Designing a nanobody against an archaeal YkgJ family protein

Our target is a YkgJ family cysteine cluster protein from Archaeoglobus fulgidus: MSVNCFDGSSFCGKCCYETEMPLTEEDIARIEALGYSRSDFTVKDGEIVRLRNVNGKCFFLDSENRCRIYQHRPEGCRIYPAVFDGRDVIADRFCPKWREVNVENVRKSLLKLIERIYGKEFFEKQS

Our starting binder is this nanobody: DVQLVESGGGSVQAGGSLRLSCAASGKTRYINAMGWFRQAPGKEREGVAAGKIYGDTTYYADSVKGRFTVSLDNAENTVYLQMNSLKPEDTALYYCAARILYFGGRLDERYYAYWGQGTQVTVSS

In silico complex, binder last:
């Protein structure tokens, strides 16, 4: 569950500037099926693959400040503003619509996503 | 589990320099940024400087630009703060912090999950 980043025709885009969104291989495959080349929209960050920024903004944020692939966004973008802060699932107040997310409704999905990106051992620190 | 240990604080006269260090230990592969925050007596804690572990991106508070330099040694999991042209206004307890969130404000402390105990910097006139 995500928030709607559009208000009428106006797109927020705040979290699309200098994005650090990590991608799953499923995210990448889905976006490739739209016709994009992996090398155009990804960067490696150690063992993590993230969305590529071009001139300080997500590759997919267009010149009209809109996400070109909004309906096919990476899973992390769909769950945002729910985030895992290292200790708990919270709503990121950087998003103007942070109050619209019910973090408990997405907690399981978010933690599974984190596990797929960072591996199961990520959560051993919390035991 | 991540542990942060600061060092390098001390007393110096205005115009002097200090170099702070912070070593991260434990399961550090999940850290994506490290940085420095400070709290002066009677004031709220504020962000000073931070850098991403991967890539060359660094952030600075306006009050320290041109005087302070943050750098990271990924092989040692260590962040440094070179503080030059120190002023009495820089007197504060300096904290090292580490971020594991994939989003967050550049110097917004809410997104830093791990914190050191702090090291005192005192700049006399």
């Amino acid at each position: 569950m995500s928030v709607n980043c559009f208000d009428g025709s106006s797109f927020c885009g705040k979290c699309c500037y200098e994005t650090e969104m990590p991608l799953t291989e499923e995210d990448i495959a889905r976006i490739e099926a739209l016709g994009y080349s992996r090398s155009d929209f990804t960067v490696k960050d150690g063992e993590i693959v993230r969305l590529r920024n071009v001139n300080g903004k997500c590759f997919f944020l267009d010149s009209e400040n809109r996400c070109r692939i909004y309906q096919h966004r990476p899973e992390g973008c769909r769950i945002y503003p729910a985030v895992f802060d290292g200790r708990d699932v919270i709503a990121d107040r950087f998003c103007p619509k942070w109050r619209e997310v019910n973090v408990e409704n997405v907690r399981k999905s978010l933690l599974k996503l984190i596990e797929r990106i960072y591996g199961k051992e990520f959560f051993e620190k919390q035991s | 589990d991540v542990q942060l240990v600061e060092s390098g604080g001390g007393s110096v006269q205005a115009g002097g320099s200090l170099r702070l260090s912070c070593a991260a230990s434990g399961k550090t592969r999940y850290i994506n940024a490290m940085g420095w925050f400070r709290q002066a007596p009677g004031k709220e804690r504020e962000g000073v400087a931070a850098g991403k572990i991967y890539g060359d991106t660094t952030y600075y508070a306006d009050s320290v630009k041109g005087r302070f330099t943050v750098s990271l040694d990924n092989a040692e999991n260590t962040v440094y703060l070179q503080m030059n042209s120190l002023k009495p206004e820089d007197t504060a307890l300096y904290y090292c912090a580490a971020r594991i969130l994939y989003f967050g404000g550049r110097l917004d402390e809410r997104y830093y999950a791990y914190w050191g105990q702090g090291t005192q910097v005192t700049v006399s006139s």

Numbering runs sequentially along each chain, not by an antibody scheme. The site mixes charged and hydrophobic surfaces. The nanobody's CDR1 meets target E47, Y118, E121 and F122, while CDR2 meets target E18, E20, D45 and G46. CDR3 stretches from target C15–P22 to the Y80–D92 region. All structures and outcomes here come from computer prediction, not measurement. Each trial mutates the best binder so far, the parent sequence, and is compared with it.

1. We begin with Y to R at position 54 in CDR2 and Y to N at position 102 in CDR3. The first tyrosine rests on target D45 and G46, the second on M21 and P22. The prediction classes this pair as affinity-neutral, so the parent sequence stays. The arginine adds a salt bridge to target D45 and the asparagine bonds to E20's backbone, but losses elsewhere may offset them.

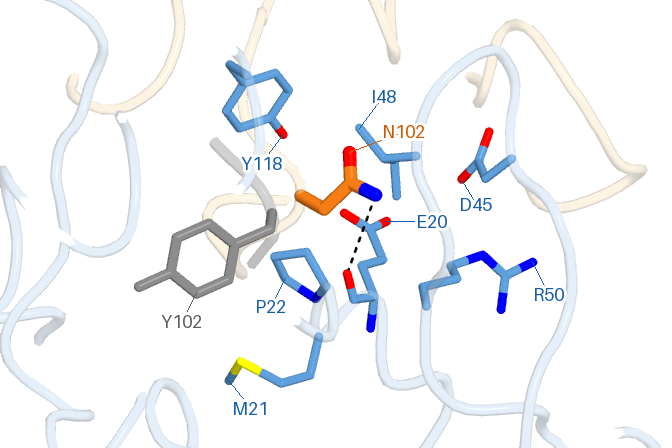
Y to N at position 102 near target E20, M21 and P22, with the old side chain gray, the new one orange and target residues blue. Throughout, dashed lines are the polar contacts of just the one model drawn; the text counts only contacts that most of the models share.

2. Next is I to D at position 100 in CDR3, where isoleucine lies against target D85, G86 and F122. Predicted binding strength seems far lower than for the parent sequence. No reliable pose emerges. Aspartate probably suits neither the aromatic ring nor the neighbouring negative charge.

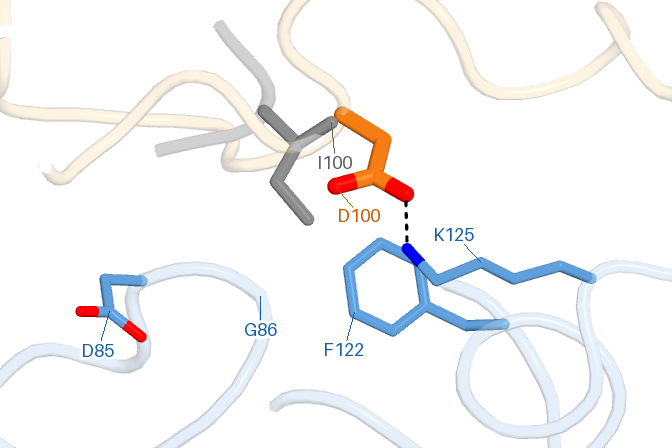
I to D at position 100, with target D85, G86 and F122.

3. We pair L to K at position 101 with Y to H at position 114, both in CDR3. The leucine contacts target F84, and the tyrosine grazes G86. The modelled binding verdict is worsened. The binder cannot be placed confidently. Lysine may be unwelcome beside a hydrophobic ring, though either mutation could be responsible.

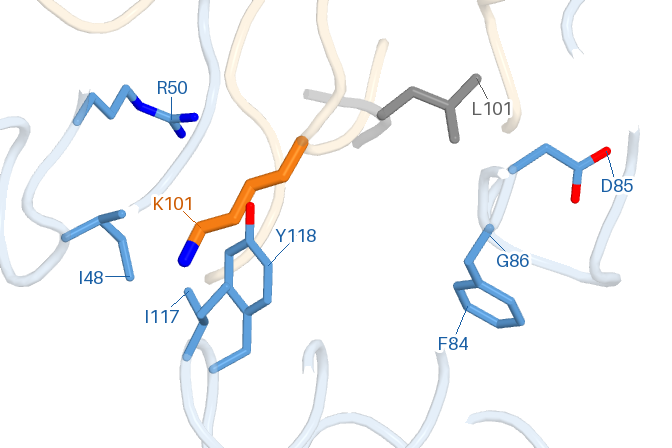
L to K at position 101, overlaid on the parent sequence's pose, with target F84, D85 and G86.

4. Now come Y to W at position 102, F to I at 103 and G to R at 105, all in CDR3. The tyrosine touches target M21 and P22, the phenylalanine C15 and Y80, and the glycine nothing consistently. We compute tighter binding, and this becomes the parent sequence. Tryptophan reaches the target's helical L110, I114 and Y118, isoleucine meets Y80 and V83, and arginine lies on F94. More buried hydrophobic surface is a plausible reason, but the credit cannot be divided.

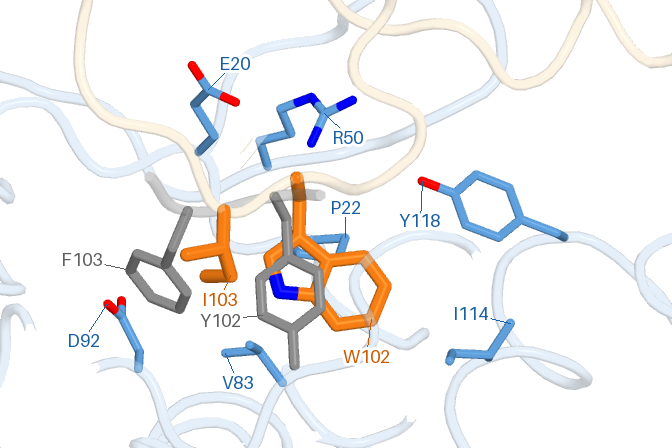
Y to W at position 102 and F to I at 103, with target P22, V83, I114 and Y118.

5. We try I to W at position 100, where isoleucine now touches target G86 and F122. Predicted affinity turns out lower. Tryptophan adds contact with target F84, but hydrogen bonds from binder N32 to target R50 and from binder Y114 to target G86 disappear. The bulky ring may displace its neighbours.

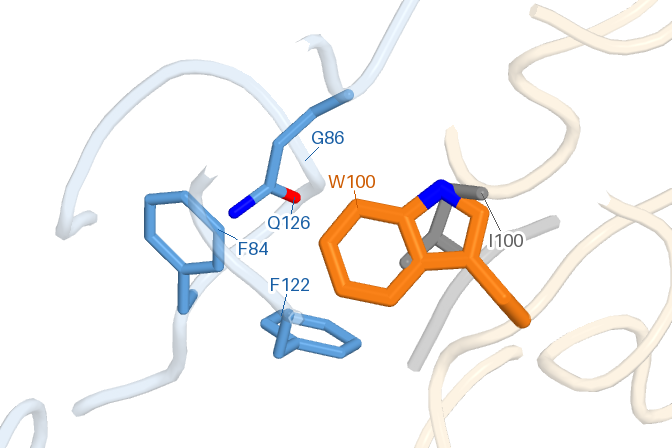
I to W at position 100, with target F84, G86 and F122.

6. Here L to K at position 101 accompanies Y to F at position 111 in CDR3. The leucine sits against target F84 and D85, and the tyrosine hydrogen-bonds to D92. The prediction classes them as strongly affinity-reducing. There is no trustworthy pose to inspect. Lysine is again a suspect, but so is the missing tyrosine hydroxyl.

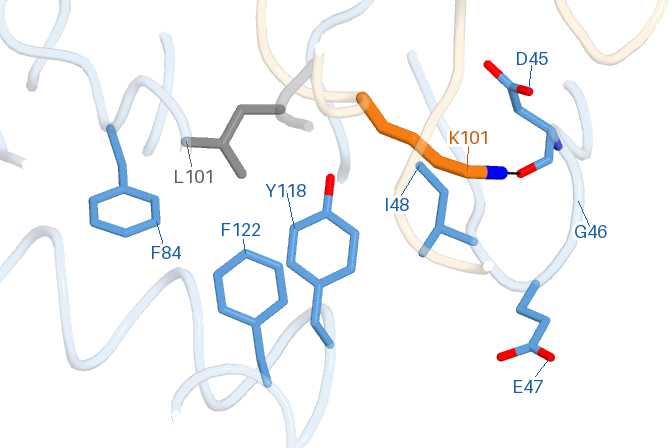
L to K at position 101, with target I48, F84 and Y118.

7. Consider G to N at position 104, where the CDR3 glycine only brushes target E20. Modelled binding strength seems higher, so we carry the mutation forward. Asparagine nestles against target E20 and hydrogen-bonds to it, while binder R105 gains a salt bridge to target D92. The amide probably supplies a donor that glycine lacks, and may steady the loop.

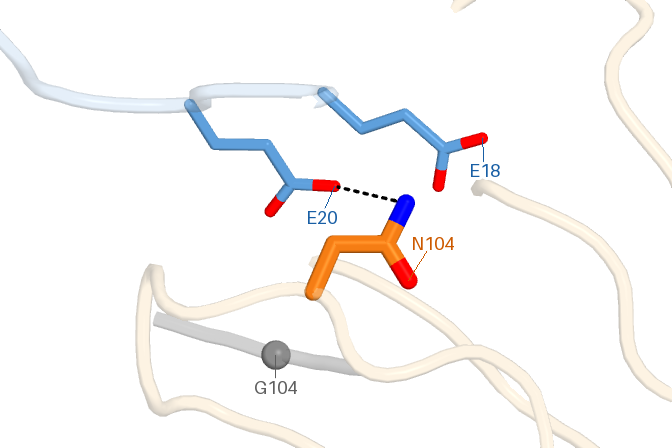
G to N at position 104, with target E18 and E20.

8. We combine W to F at position 102 with N to G at 104. The tryptophan spans target E20–P22 and the helix residues L110, L113, I114 and Y118, while the asparagine holds E20. The predicted binding verdict is worsened. Phenylalanine keeps only target M21, P22 and I114, and glycine gives up the hydrogen bond. Both losses may contribute.

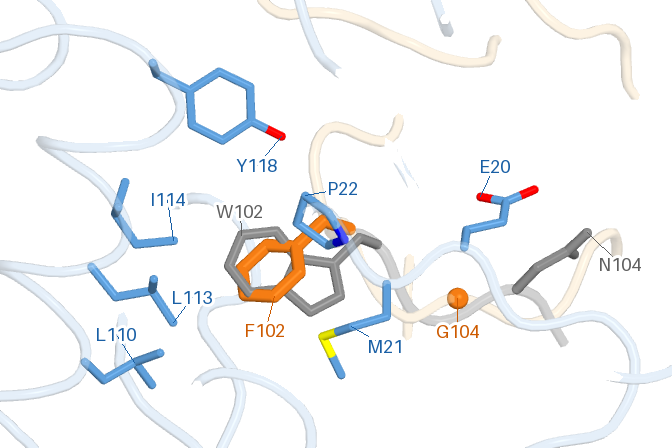
W to F at position 102 and N to G at 104, with target E20, P22 and I114.

9. Next is R to G at position 106 in CDR3, where arginine forms a salt bridge with target E18. The computation gives weaker binding. Glycine makes no lasting contact, which suggests that the charge pair matters, although added loop flexibility could also play a part.

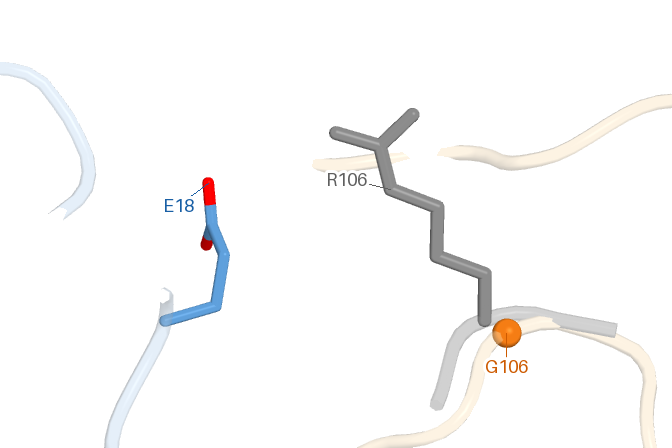
R to G at position 106, with target E18.

10. We make L to A at position 101 and I to V at 103. The leucine contacts target V83, F84 and D85, and the isoleucine Y80 and V83. Predicted affinity turns out higher, giving a new parent sequence. Alanine scarcely touches the target, and valine keeps only Y80. However, binder I100 gains target F84, and binder W102 trades target E20, M21 and L110 for I117 and a hydrogen bond to Y118. Together, the smaller side chains may let the loop settle better.

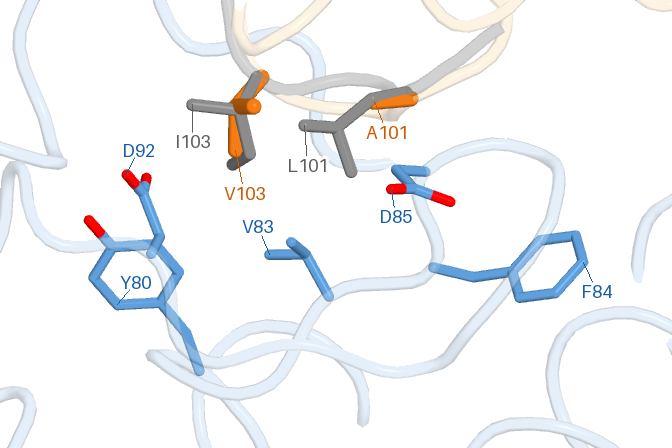
L to A at position 101 and I to V at 103, with target Y80, V83 and F84.

11. Now W to F at position 102 comes with A to G at 113 in CDR3. The tryptophan touches target P22, L113, I114, I117 and Y118, and the alanine's backbone bonds to R87. The modelled classification is affinity-reducing. Glycine preserves that bond, whereas phenylalanine retains only target P22 and I114. The smaller ring, which has no hydrogen-bond donor, is the likelier cause, though it is not tested alone.

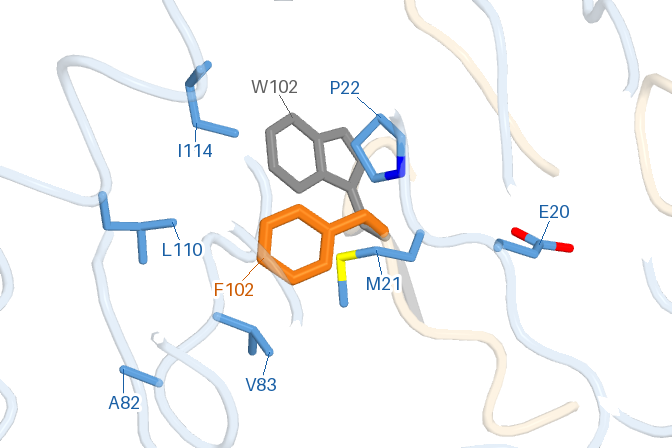
W to F at position 102, with target P22, L110 and I114.

12. We try I to W at position 100, R to K at 106 and Y to L at 114. The isoleucine contacts target F84, G86 and F122, the arginine pairs with E18, and the tyrosine bonds to G86's backbone and leans on R87. Predicted binding strength seems far lower. Tryptophan misses target F84, lysine hardly reaches E18, and leucine has no stable partner. Binder W102 also loses its hydrogen bond, so the cost probably has several sources.

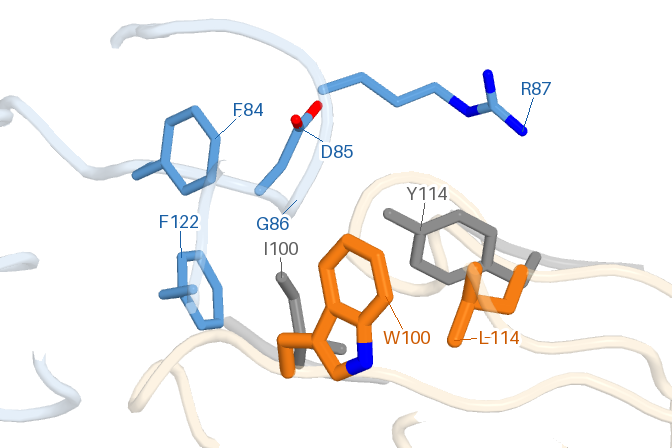
I to W at position 100 and Y to L at 114, with target F84, G86, R87 and F122.

13. We test N to G at position 104 alone, where asparagine hydrogen-bonds to target E20. The computed binding verdict is sharply worsened. That bond goes, as does one from binder R105 to target Y80. Asparagine therefore seems to support the neighbouring loop as well as making its own contact.

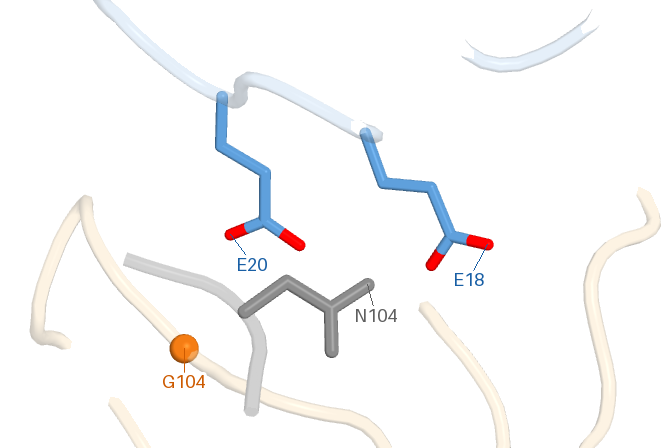
N to G at position 104, with target E18 and E20.

14. Next, Y to L at position 114 alone replaces the tyrosine touching target G86 and R87. We compute essentially unaltered binding, and the parent sequence stays. Leucine keeps neither contact, so they appear dispensable, or are offset by small gains elsewhere. The drop in trial 12 thus probably owes more to its other mutations.

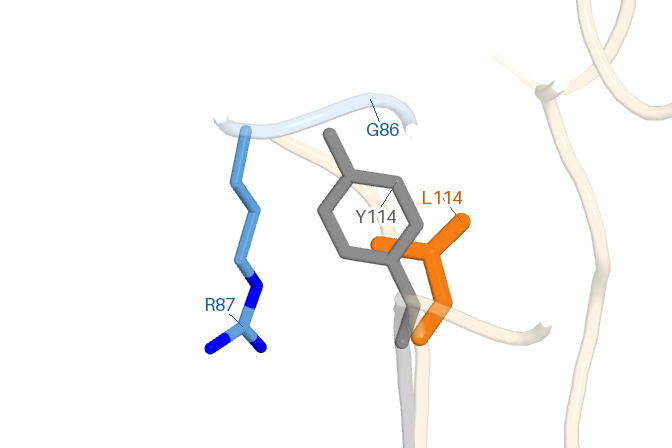
Y to L at position 114, with target G86 and R87.

15. We combine K to R at position 52 and Y to F at 59, both in CDR2, with Y to F at 114. The lysine pairs with target E20, and the tyrosines respectively skim E18 and contact G86 and R87. Predicted affinity turns out about unchanged, so none is kept. The phenylalanines stay near target E18 and G86. Arginine bridges target E20 and D45 but approaches the positive R50, and binder N32 and N104 lose hydrogen bonds. These effects may cancel.

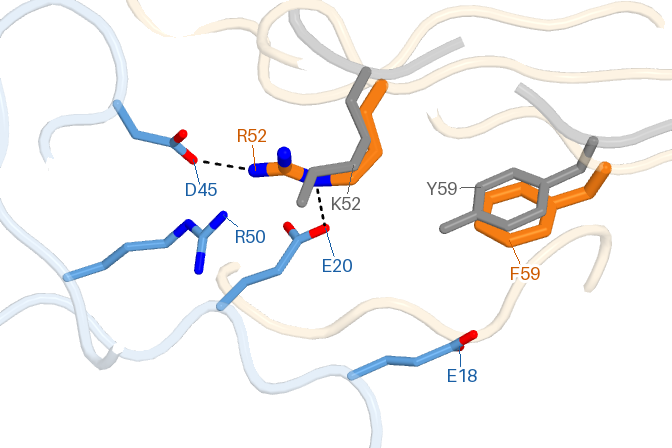
K to R at position 52 and Y to F at 59, with target E18, E20, D45 and R50.

16. Consider K to E at position 52, where lysine forms its salt bridge with target E20. The predicted classification is affinity-reducing. Glutamate puts two negative charges side by side, and binder I100 slips off target F84 and F122. Swapping attraction for repulsion is the likely cause.

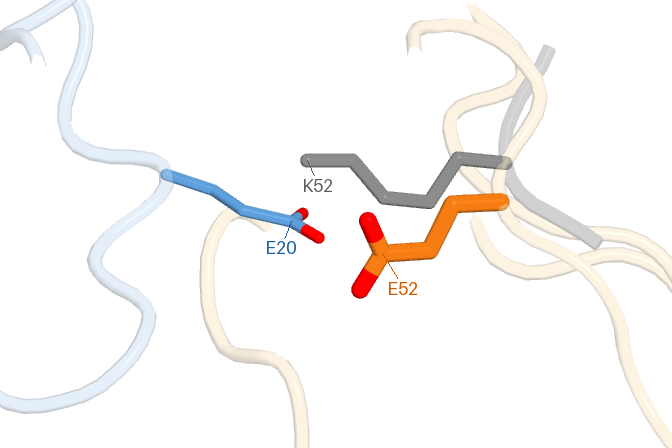
K to E at position 52, with target E20.

17. We pair N to R at position 104 with A to Q at 113. The asparagine bonds to target E20, and the alanine's backbone to R87. Modelled binding strength seems far lower. Arginine turns toward target C15, Y17 and F94, and glutamine rests on G86 without the backbone bond. The new contacts apparently cannot replace the old, though we cannot say which mutation costs more.

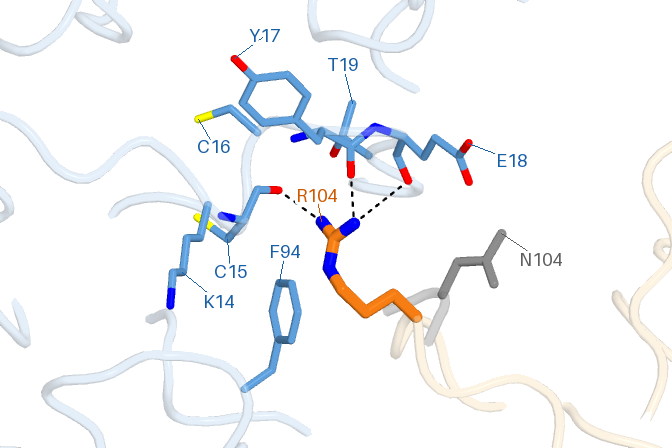
N to R at position 104, with target C15, Y17 and F94.

18. Here we make R to E at position 29 in CDR1, R to Q at 106 and Y to K at 114. The first arginine pairs with target E47 and E121, the second with E18, and the tyrosine contacts G86 and R87. The predicted binding verdict is greatly worsened. None of the replacements holds a steady contact. Losing salt bridges at two separate acidic patches probably explains much of this.

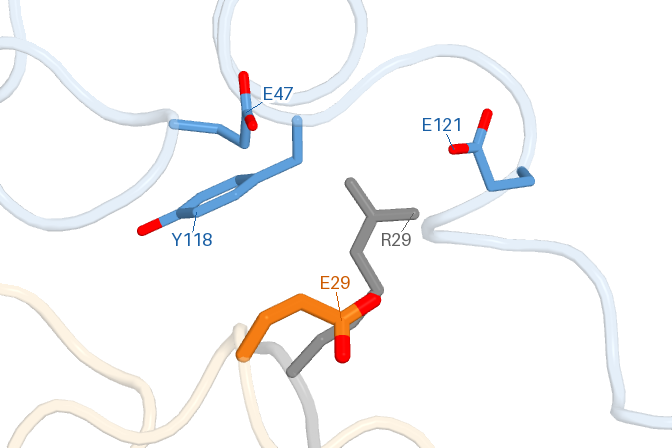
R to E at position 29, with target E47, Y118 and E121.

The best design overall comes from trial 10: DVQLVESGGGSVQAGGSLRLSCAASGKTRYINAMGWFRQAPGKEREGVAAGKIYGDTTYYADSVKGRFTVSLDNAENTVYLQMNSLKPEDTALYYCAARIAWVNRRLDERYYAYWGQGTQVTVSS

It carries A101, W102, V103, N104 and R105, all in CDR3. It is predicted to bind far better than the starting nanobody, with a confidently modelled interface.

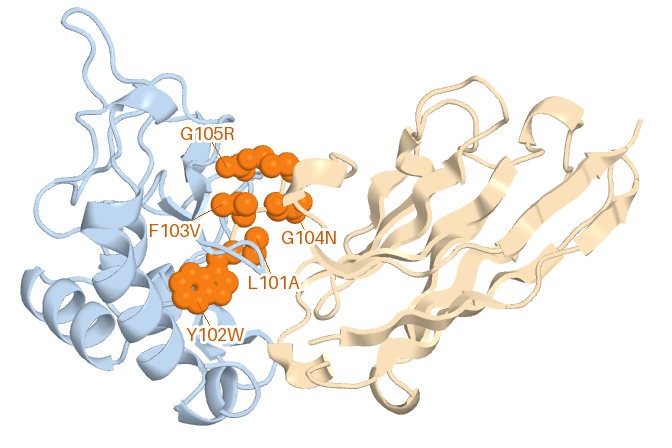
The final complex, with the target pale blue, the binder pale orange and side chains that differ from the start as orange spheres.

So what does this target want? The predictions favor a hydrophobic CDR3 core: isoleucine at binder position 100 against target F84 and F122, and tryptophan at 102 against the helix bearing target I114 and Y118. Small residues at 101 and 103 help as a pair, and asparagine at 104 suits target E20.

Around that core, they favor positive charges facing the target's acids: binder K52 and R99 at target E20, R106 at E18, R29 at E47 and E121, and R105 at D92. Of these, only 52 and 106 are tested alone. Binder position 114 appears tolerant.

The predictions argue against aspartate or tryptophan at binder position 100, glutamate at 52, and glycine at 104 or 106. Lysine at 101, phenylalanine at 102 and arginine at 104 also look unfavorable, though each appears only alongside other mutations.